The target is a TfoX/Sxy family protein from Rhodobacterales.

Target sequence: MSLSDGDIAFAVDLFADLGALTTRKMFGGMCLYHDGTVFALQSSDGRLYLKTKDPIGLFDSQTDQFHNMPYYAVPEDLLDDPDAACAAARTALMALA

Starting antibody Fv, with heavy (HC) and light (LC) chains each numbered sequentially: VH: QVQLVQSGAEVKKPGASVKVSCKASGYTFTDFNIQWVRQAPGQGLEWMGEIVFGLNMTEYTENFKDRVTMTRDTSTSTVYMELSSLRSEDTAVYYCAREALIRKIRVGSGVWGQGTLVTVSS VL: DIQMTQSPSSLSASVGDRVTITCGASENIGIDLNWYQQKPGKAPKLLIYGASSLVDGVPSRFSGSGSGTDFTLTISSLQPEDFATYYCQNYYSSPLTFGQGTKVEIK

Modelled complex:
Amino acid sequence: MSLSDGDIAFAVDLFADLGALTTRKMFGGMCLYHDGTVFALQSSDGRLYLKTKDPIGLFDSQTDQFHNMPYYAVPEDLLDDPDAACAAARTALMALA
Amino acid sequence: QVQLVQSGAEVKKPGASVKVSCKASGYTFTDFNIQWVRQAPGQGLEWMGEIVFGLNMTEYTENFKDRVTMTRDTSTSTVYMELSSLRSEDTAVYYCAREALIRKIRVGSGVWGQGTLVTVSS
Amino acid sequence: DIQMTQSPSSLSASVGDRVTITCGASENIGIDLNWYQQKPGKAPKLLIYGASSLVDGVPSRFSGSGSGTDFTLTISSLQPEDFATYYCQNYYSSPLTFGQGTKVEIK
């Protein structure tokens, strides 16, 4: 399974206001970077995950984990709210620094 | 300064395995992907795969996936590439390479190890 | 997998010549294309990233252009130290495939 053009556009548009956004396709999916720091991935089925050690702190819920990695699914209510999605990404990025 | 120093040349028989090390220094080891590229004598560059640190995963080019394993040891800042079931056509120089970060953008392979010659002969 | 095809496979040129090498991608890779120089017995050296951006320290006689599927590396005035094999690389999607190489020899 691989990402569609629509899946890619959705992910890029969701995080566009974060700024300094770059991507690299791998694993049939895509990694998203801010200023060269990986903060999110999109799996081959189009699902979005943010990099965090504390999904409950970030999302107020324990969302699905991508394999056994520190990436957790973006909750549905953030997927249609770019401002909230970018705020979560900024919080996650600050915790990684 | 950023450096990648690889283990020395190896001579192997067909059917054996080889494990090449690549020790990184001069940067935060877990911030950058490490890629492996090989070059048979007189031939071009062949991308084998990479270790993706943000995902703690590896990906391999399809024709190597059943024989190659790439691992890392963060305590020694070292990555390893192991190739099993060696054949004579696996004779090549094996390079590790780190992606470059230029103006906060991840671009191609900017830092390369010196290469490790692996010779497979009966 | 994205396949990268370079042309020509080899060329001979004189010092001072303008040299042009092309690289075609089997699918649209935007500008995610790298160029490398490799001298015998040495590891490759990254010259150009993002199709047209020179790495610091690379002489300005090197330039890159193109987007999508068609890319060009140009050496505006070939120097003796430019004898090498040049490779393009897809950096859009894994596997990050290389072209087969173009060997540049002095006439």

Every structure and every effect on binding described here is a computed prediction, not a measurement.

The first mutant combines HC G54F in CDR-H2, HC K104E in CDR-H3 and LC S94D in CDR-L3. HC Gly54 makes a backbone hydrogen bond to target Tyr71, HC Lys104 forms a salt bridge with target Asp35, and LC Ser94 lies along target Lys25 and Met26. The modelled interaction gets stronger, and this mutant becomes the parent for further swaps. HC Phe54 keeps the backbone bond and nestles among target Met26, Cys31, Tyr33 and Val38. LC Asp94 pairs with target Arg24, while HC Glu104 puts a like charge beside target Asp35. The added hydrophobic burial may outweigh that repulsion, though no swap is isolated.

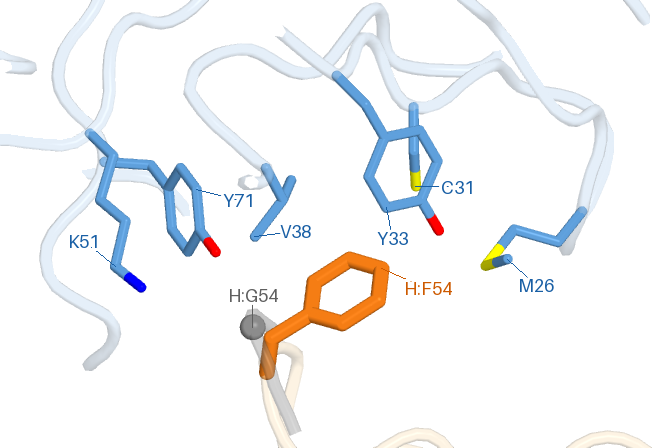
HC G54F near target Met26, Cys31, Tyr33 and Val38, with the old side chain gray, the new one orange and target residues blue. Each close-up shows one of several predicted models, with close polar atoms joined by dashes; the text goes by what most predictions agree on, which may be fewer bonds.

HC E50D shortens the CDR-H2 acid that forms a salt bridge with target Arg24. The predicted effect is strongly negative. No reliable binding mode emerges, perhaps because aspartate, one methylene shorter, cannot place the same charge within easy reach of the arginine.

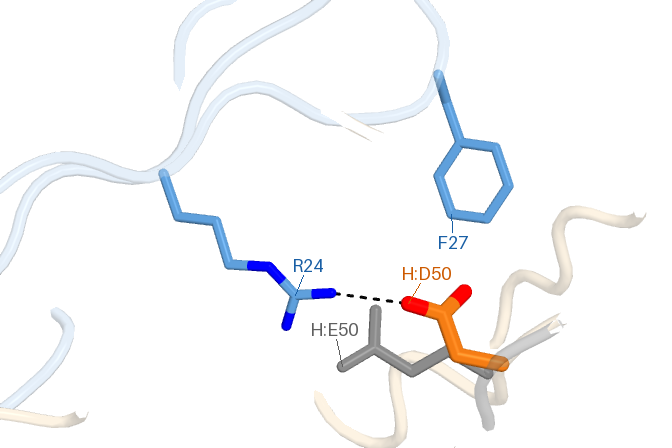
HC E50D with target Arg24 and Phe27.

Next come LC Y91R, D94K and L96P, all in CDR-L3. Each original residue touches target Arg24, LC Asp94 through a salt bridge. The mutant ranks far lower and has no trustworthy placement on the target. New positive charges near target Arg24 and Lys25 probably repel them, and proline may also distort the loop.

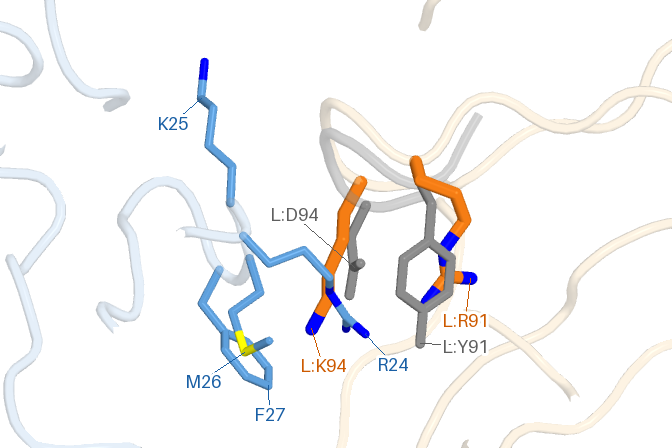
LC D94K and Y91R overlaid on the parent's pose, beside target Arg24, Lys25, Met26 and Phe27.

HC F54K and E104S replace the ring lying among target Met26, Cys31, Tyr33 and Val38 and the acid beside target Asp35. Together they are predicted to weaken binding greatly. Of the ring's partners, HC Lys54 retains only target Val38, and its charge approaches target Lys51. HC Ser104 still touches target Asp35, so lost burial and repulsion at HC position 54 seem the likelier cause.

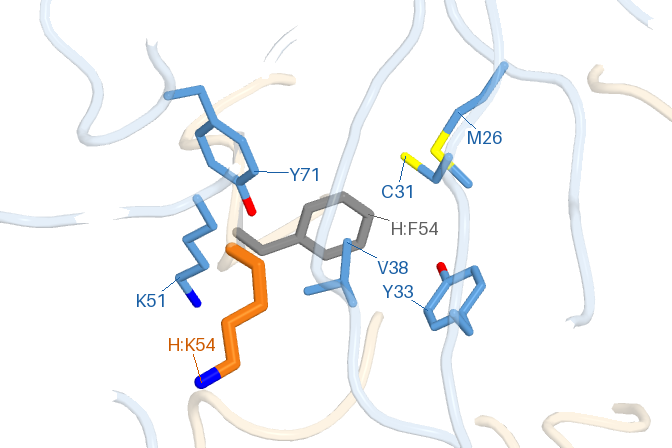
HC F54K amid target Met26, Tyr33, Val38 and Lys51.

LC D94S returns the starting serine to a position that currently makes a salt bridge with target Arg24. This swap is predicted to boost binding and is carried forward. LC Ser94 hydrogen-bonds to the arginine instead, preserving the backbone bond to target Lys25 and the contact with Met26, although LC Tyr91 loses its own hydrogen bond to target Arg24. The contacts alone do not explain the gain. With HC Glu50 already pairing with that arginine, another acid may not repay the cost of shedding its water.

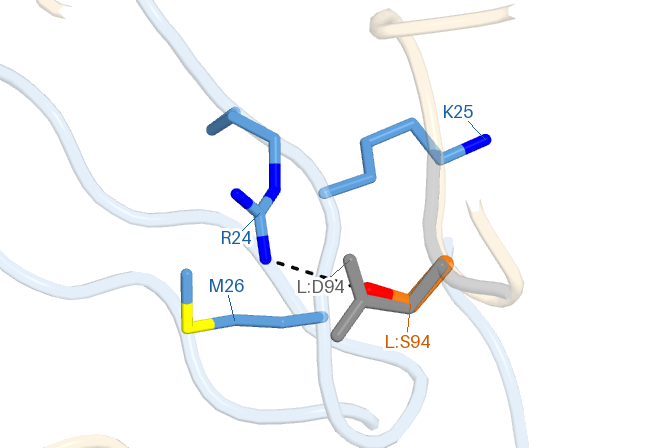
LC D94S alongside target Arg24, Lys25 and Met26.

The next mutant carries HC E59Y and R106N. HC Glu59, in CDR-H2, touches target Met26 and Phe27 and bonds to the latter's backbone. HC Arg106, in CDR-H3, leans on target Tyr33 and bonds to the Gly36 backbone. The modelled interaction gets much weaker, leaving the complex poorly defined. Tyrosine may be too bulky, or asparagine too short, to preserve those bonds.

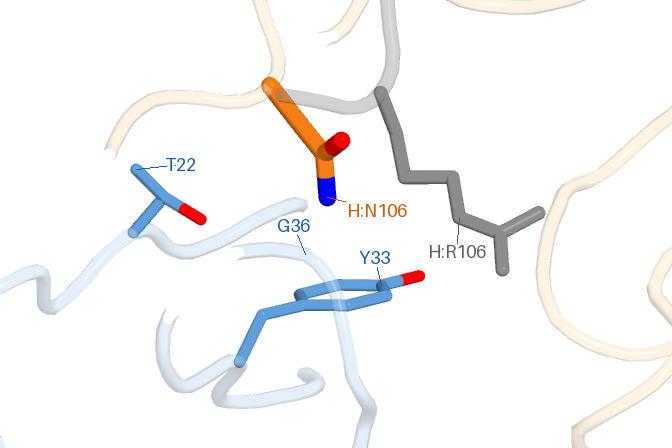
HC R106N with target Thr22, Tyr33 and Gly36.

HC V52M arrives with LC S93T and L96F. HC Val52 rests against target Met26 and Phe27, LC Ser93 against target Lys25, and LC Leu96 against target Arg24. The combination is predicted to diminish binding sharply, and no dependable arrangement is found. Every swap enlarges a side chain already in contact, which suggests crowding.

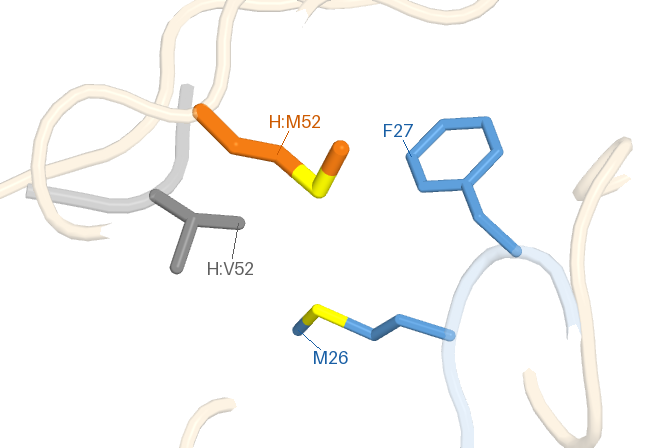
HC V52M next to target Met26 and Phe27.

HC T58K changes a CDR-H2 residue that only grazes target Phe27, while LC Y92F removes the hydroxyl from a residue that lies against target Lys25 and pairs with its backbone. This mutant ranks far below the parent. Its placement is too uncertain to read contacts from, so the loss is unexplained: the added charge, the missing hydroxyl or both could matter.

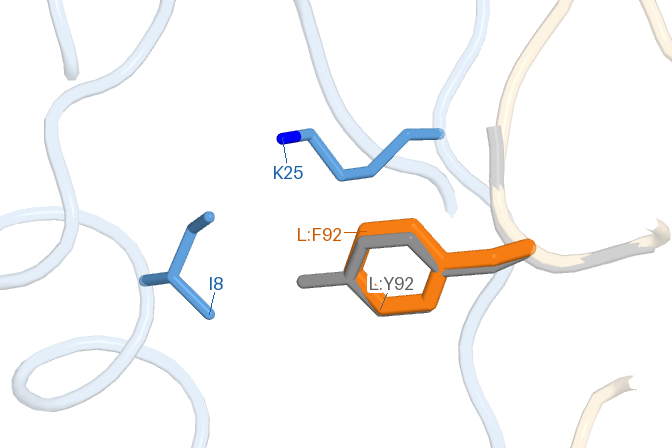
LC Y92F superimposed on the parent's pose, with target Ile8 and Lys25.

HC T58Y and E104K alter the same peripheral threonine and the glutamate that touches target Asp35. The predicted effect is positive, and both swaps enter the parent. HC Lys104 recovers the starting salt bridge to target Asp35 and keeps its backbone bond with Gly36, whereas HC Tyr58 still only skims target Phe27. Restored charge pairing is the plausible reason, although neither swap is tested alone.

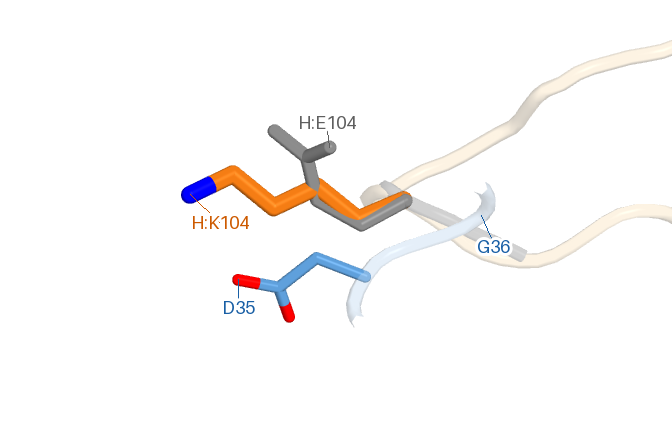
HC E104K beside target Asp35 and Gly36.

HC E59Q neutralizes the glutamate that contacts target Met26 and Phe27. The modelled interaction gets weaker. HC Gln59 holds on to target Phe27, including the bond to its backbone, but loses Met26. That lost contact may account for the drop, and an amide may also be a poorer hydrogen-bond partner here than a carboxylate.

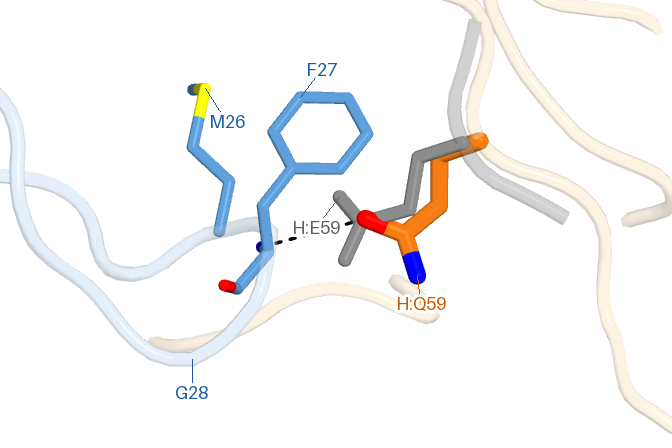
HC E59Q with target Met26, Phe27 and Gly28.

HC F54L, M57L and E59Q rework CDR-H2 together. HC Phe54 covers the patch around target Tyr33, HC Met57 meets target Phe27 and Phe66, and HC Glu59 bonds to the target Phe27 backbone. The set is predicted to weaken binding severely, with no credible docked structure. Since the glutamine alone costs less, the leucines probably add to the damage: they are hydrophobic, but lack the ring's breadth and methionine's flexible reach.

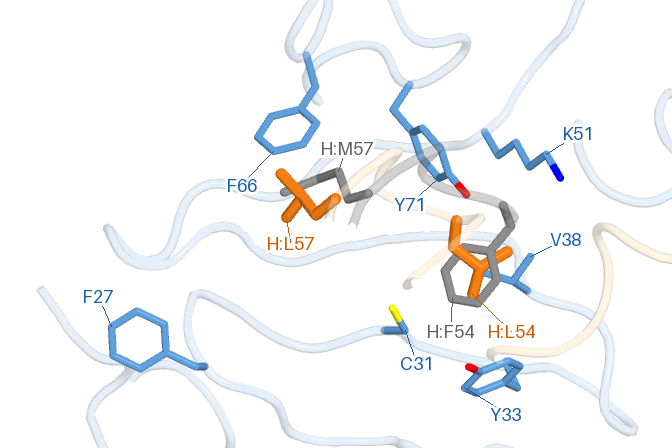
HC F54L and M57L among target Phe27, Cys31, Tyr33, Val38 and Phe66.

HC L55P and L101I replace a CDR-H2 leucine tucked against target Phe27, Leu41 and Phe66 and a CDR-H3 leucine that scarcely reaches target Gly36. The predicted effect is heavily negative, and the Fv finds no convincing orientation. Proline is the likelier culprit, as it offers less hydrophobic surface and constrains the backbone of a central loop.

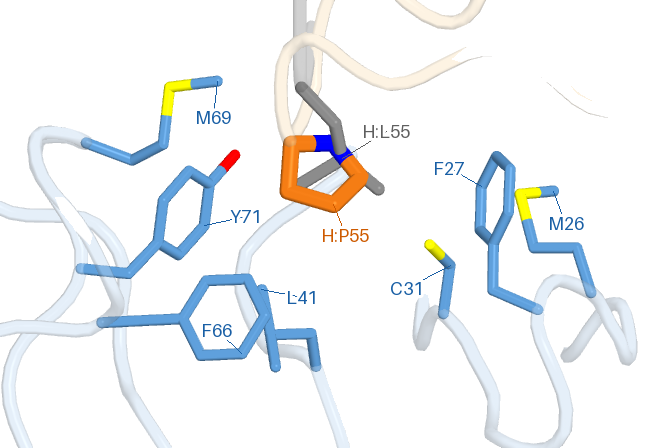
HC L55P near target Phe27, Leu41 and Phe66.

HC K104S removes the salt-bridge partner of target Asp35, and LC Y92E puts an acid in place of the ring against target Lys25. The pair ranks much lower. HC Ser104 hydrogen-bonds to target Asp35, and LC Glu92 gains a salt bridge to target Lys25 but loses the backbone pairing. HC Phe54 also lets go of target Tyr33 and Tyr71, suggesting a wider shift that the new polar contacts cannot offset.

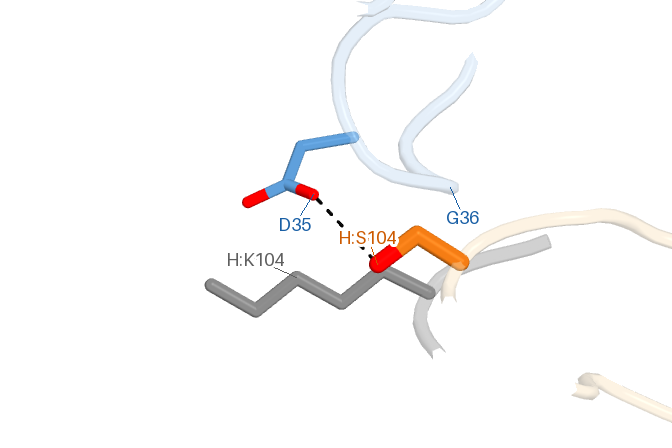
HC K104S with target Asp35 and Gly36.

LC S93N enlarges a CDR-L3 serine that touches target Lys25. It is predicted to diminish binding. LC Asn93 keeps that contact, but LC Ser94 loses its backbone bond to target Lys25 and its contact with Met26, and LC Tyr91 no longer rests on target Arg24. The larger side chain seems to nudge the loop away from the target strand.

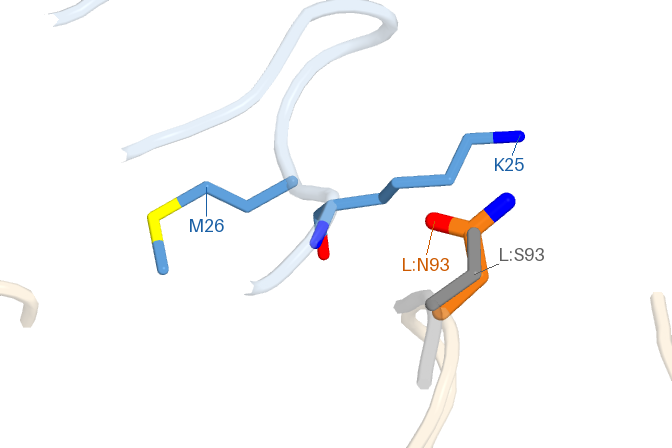
LC S93N next to target Lys25 and Met26.

HC R106T shortens the side chain that lies across target Tyr33 and bonds to the Gly36 backbone. Here the modelled interaction gets far weaker. HC Thr106 makes no lasting contact, and the salt bridge from HC Lys104 to target Asp35 disappears too. Arginine's reach probably both grips the target and steadies CDR-H3.

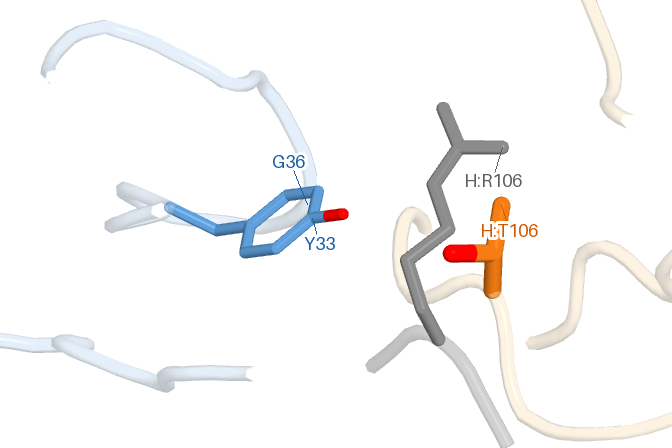
HC R106T beside target Tyr33 and Gly36.

HC F54E, Y58T and S109G change, respectively, the ring on the target's hydrophobic patch, a tyrosine at the fringe of target Phe27, and a CDR-H3 serine without a consistent contact. The mutant ranks lower. HC Glu54 forms a salt bridge with target Lys51, bonds to Tyr71 and touches Val38, but gives up target Met26, Cys31 and Tyr33. Charge pairing may partly offset the lost burial, which would fit the steeper fall with lysine here, though both mutants carry other swaps.

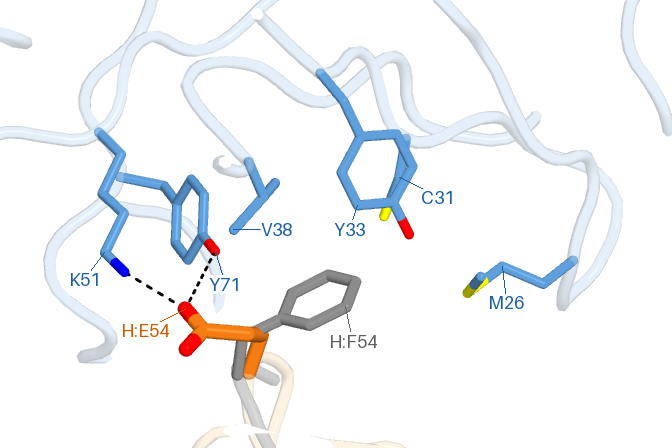
HC F54E among target Tyr33, Val38, Lys51 and Tyr71.

HC L101H and LC L96A replace a leucine that just brushes target Gly36 and another that sits against target Arg24. They are predicted to weaken binding substantially. HC His101 stays marginal, LC Ala96 hardly reaches the arginine, and HC Lys104 loses its salt bridge to target Asp35. A gap beside the arginine and a disturbed CDR-H3 could both contribute.

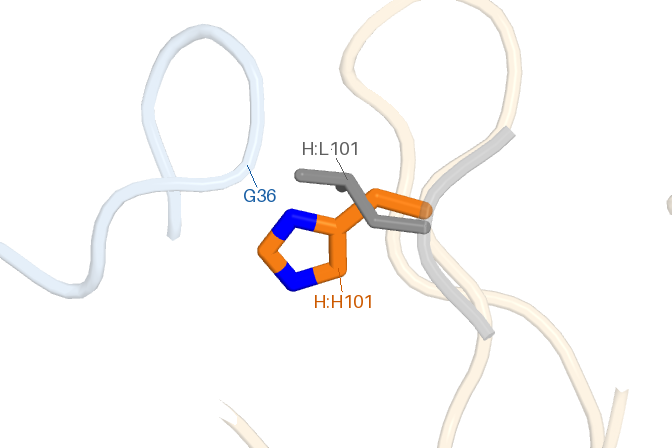
HC L101H with target Gly36.

The best design is the parent established by HC T58Y and E104K: VH: QVQLVQSGAEVKKPGASVKVSCKASGYTFTDFNIQWVRQAPGQGLEWMGEIVFFLNMYEYTENFKDRVTMTRDTSTSTVYMELSSLRSEDTAVYYCAREALIRKIRVGSGVWGQGTLVTVSS VL: DIQMTQSPSSLSASVGDRVTITCGASENIGIDLNWYQQKPGKAPKLLIYGASSLVDGVPSRFSGSGSGTDFTLTISSLQPEDFATYYCQNYYSSPLTFGQGTKVEIK

It ranks far higher than the start, and its interface is predicted with confidence. Because the early swaps at HC position 104 and LC position 94 are reversed, it differs from the start only by HC G54F and T58Y. The contacts point to the phenylalanine as the larger contributor, but no mutant isolates it.

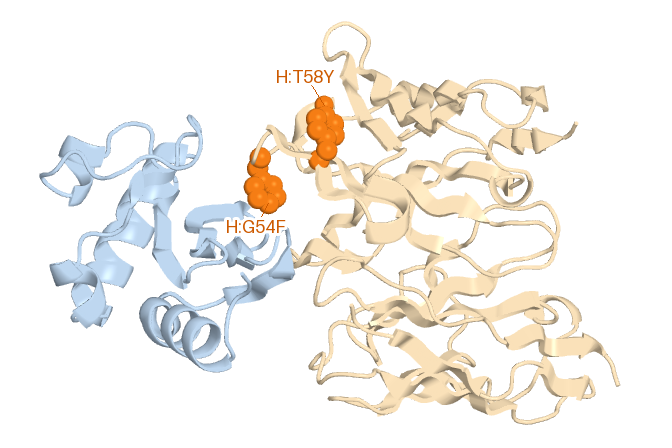
The whole final complex, with the target pale blue, the binder pale orange and side chains that differ from the start as orange spheres.

Against this target, the predictions favor a closely fitted hydrophobic CDR-H2. HC Phe54 covers target Met26, Cys31, Tyr33 and Val38, while HC Val52, Leu55 and Met57 gather around target Phe27. Around that core they favor long charged side chains: HC Glu50 for target Arg24, HC Glu59 for the target Phe27 backbone, HC Lys104 for target Asp35, and HC Arg106 for target Tyr33 and Gly36. Along the target strand from Arg24 to Met26, they prefer small polar residues, LC Ser93 and Ser94, flanked by LC Tyr91, Tyr92 and Leu96.

Single swaps argue against shortening HC Glu50 or Arg106, neutralizing HC Glu59, or placing asparagine at LC position 93 or aspartate at LC position 94. Combined swaps warn, less specifically, against prolines in the contact loops, charge at HC position 54, and positive residues facing target Arg24 and Lys25. In these predictions, an extra salt bridge is a poor trade when hydrophobic contact or backbone pairing is lost along with it.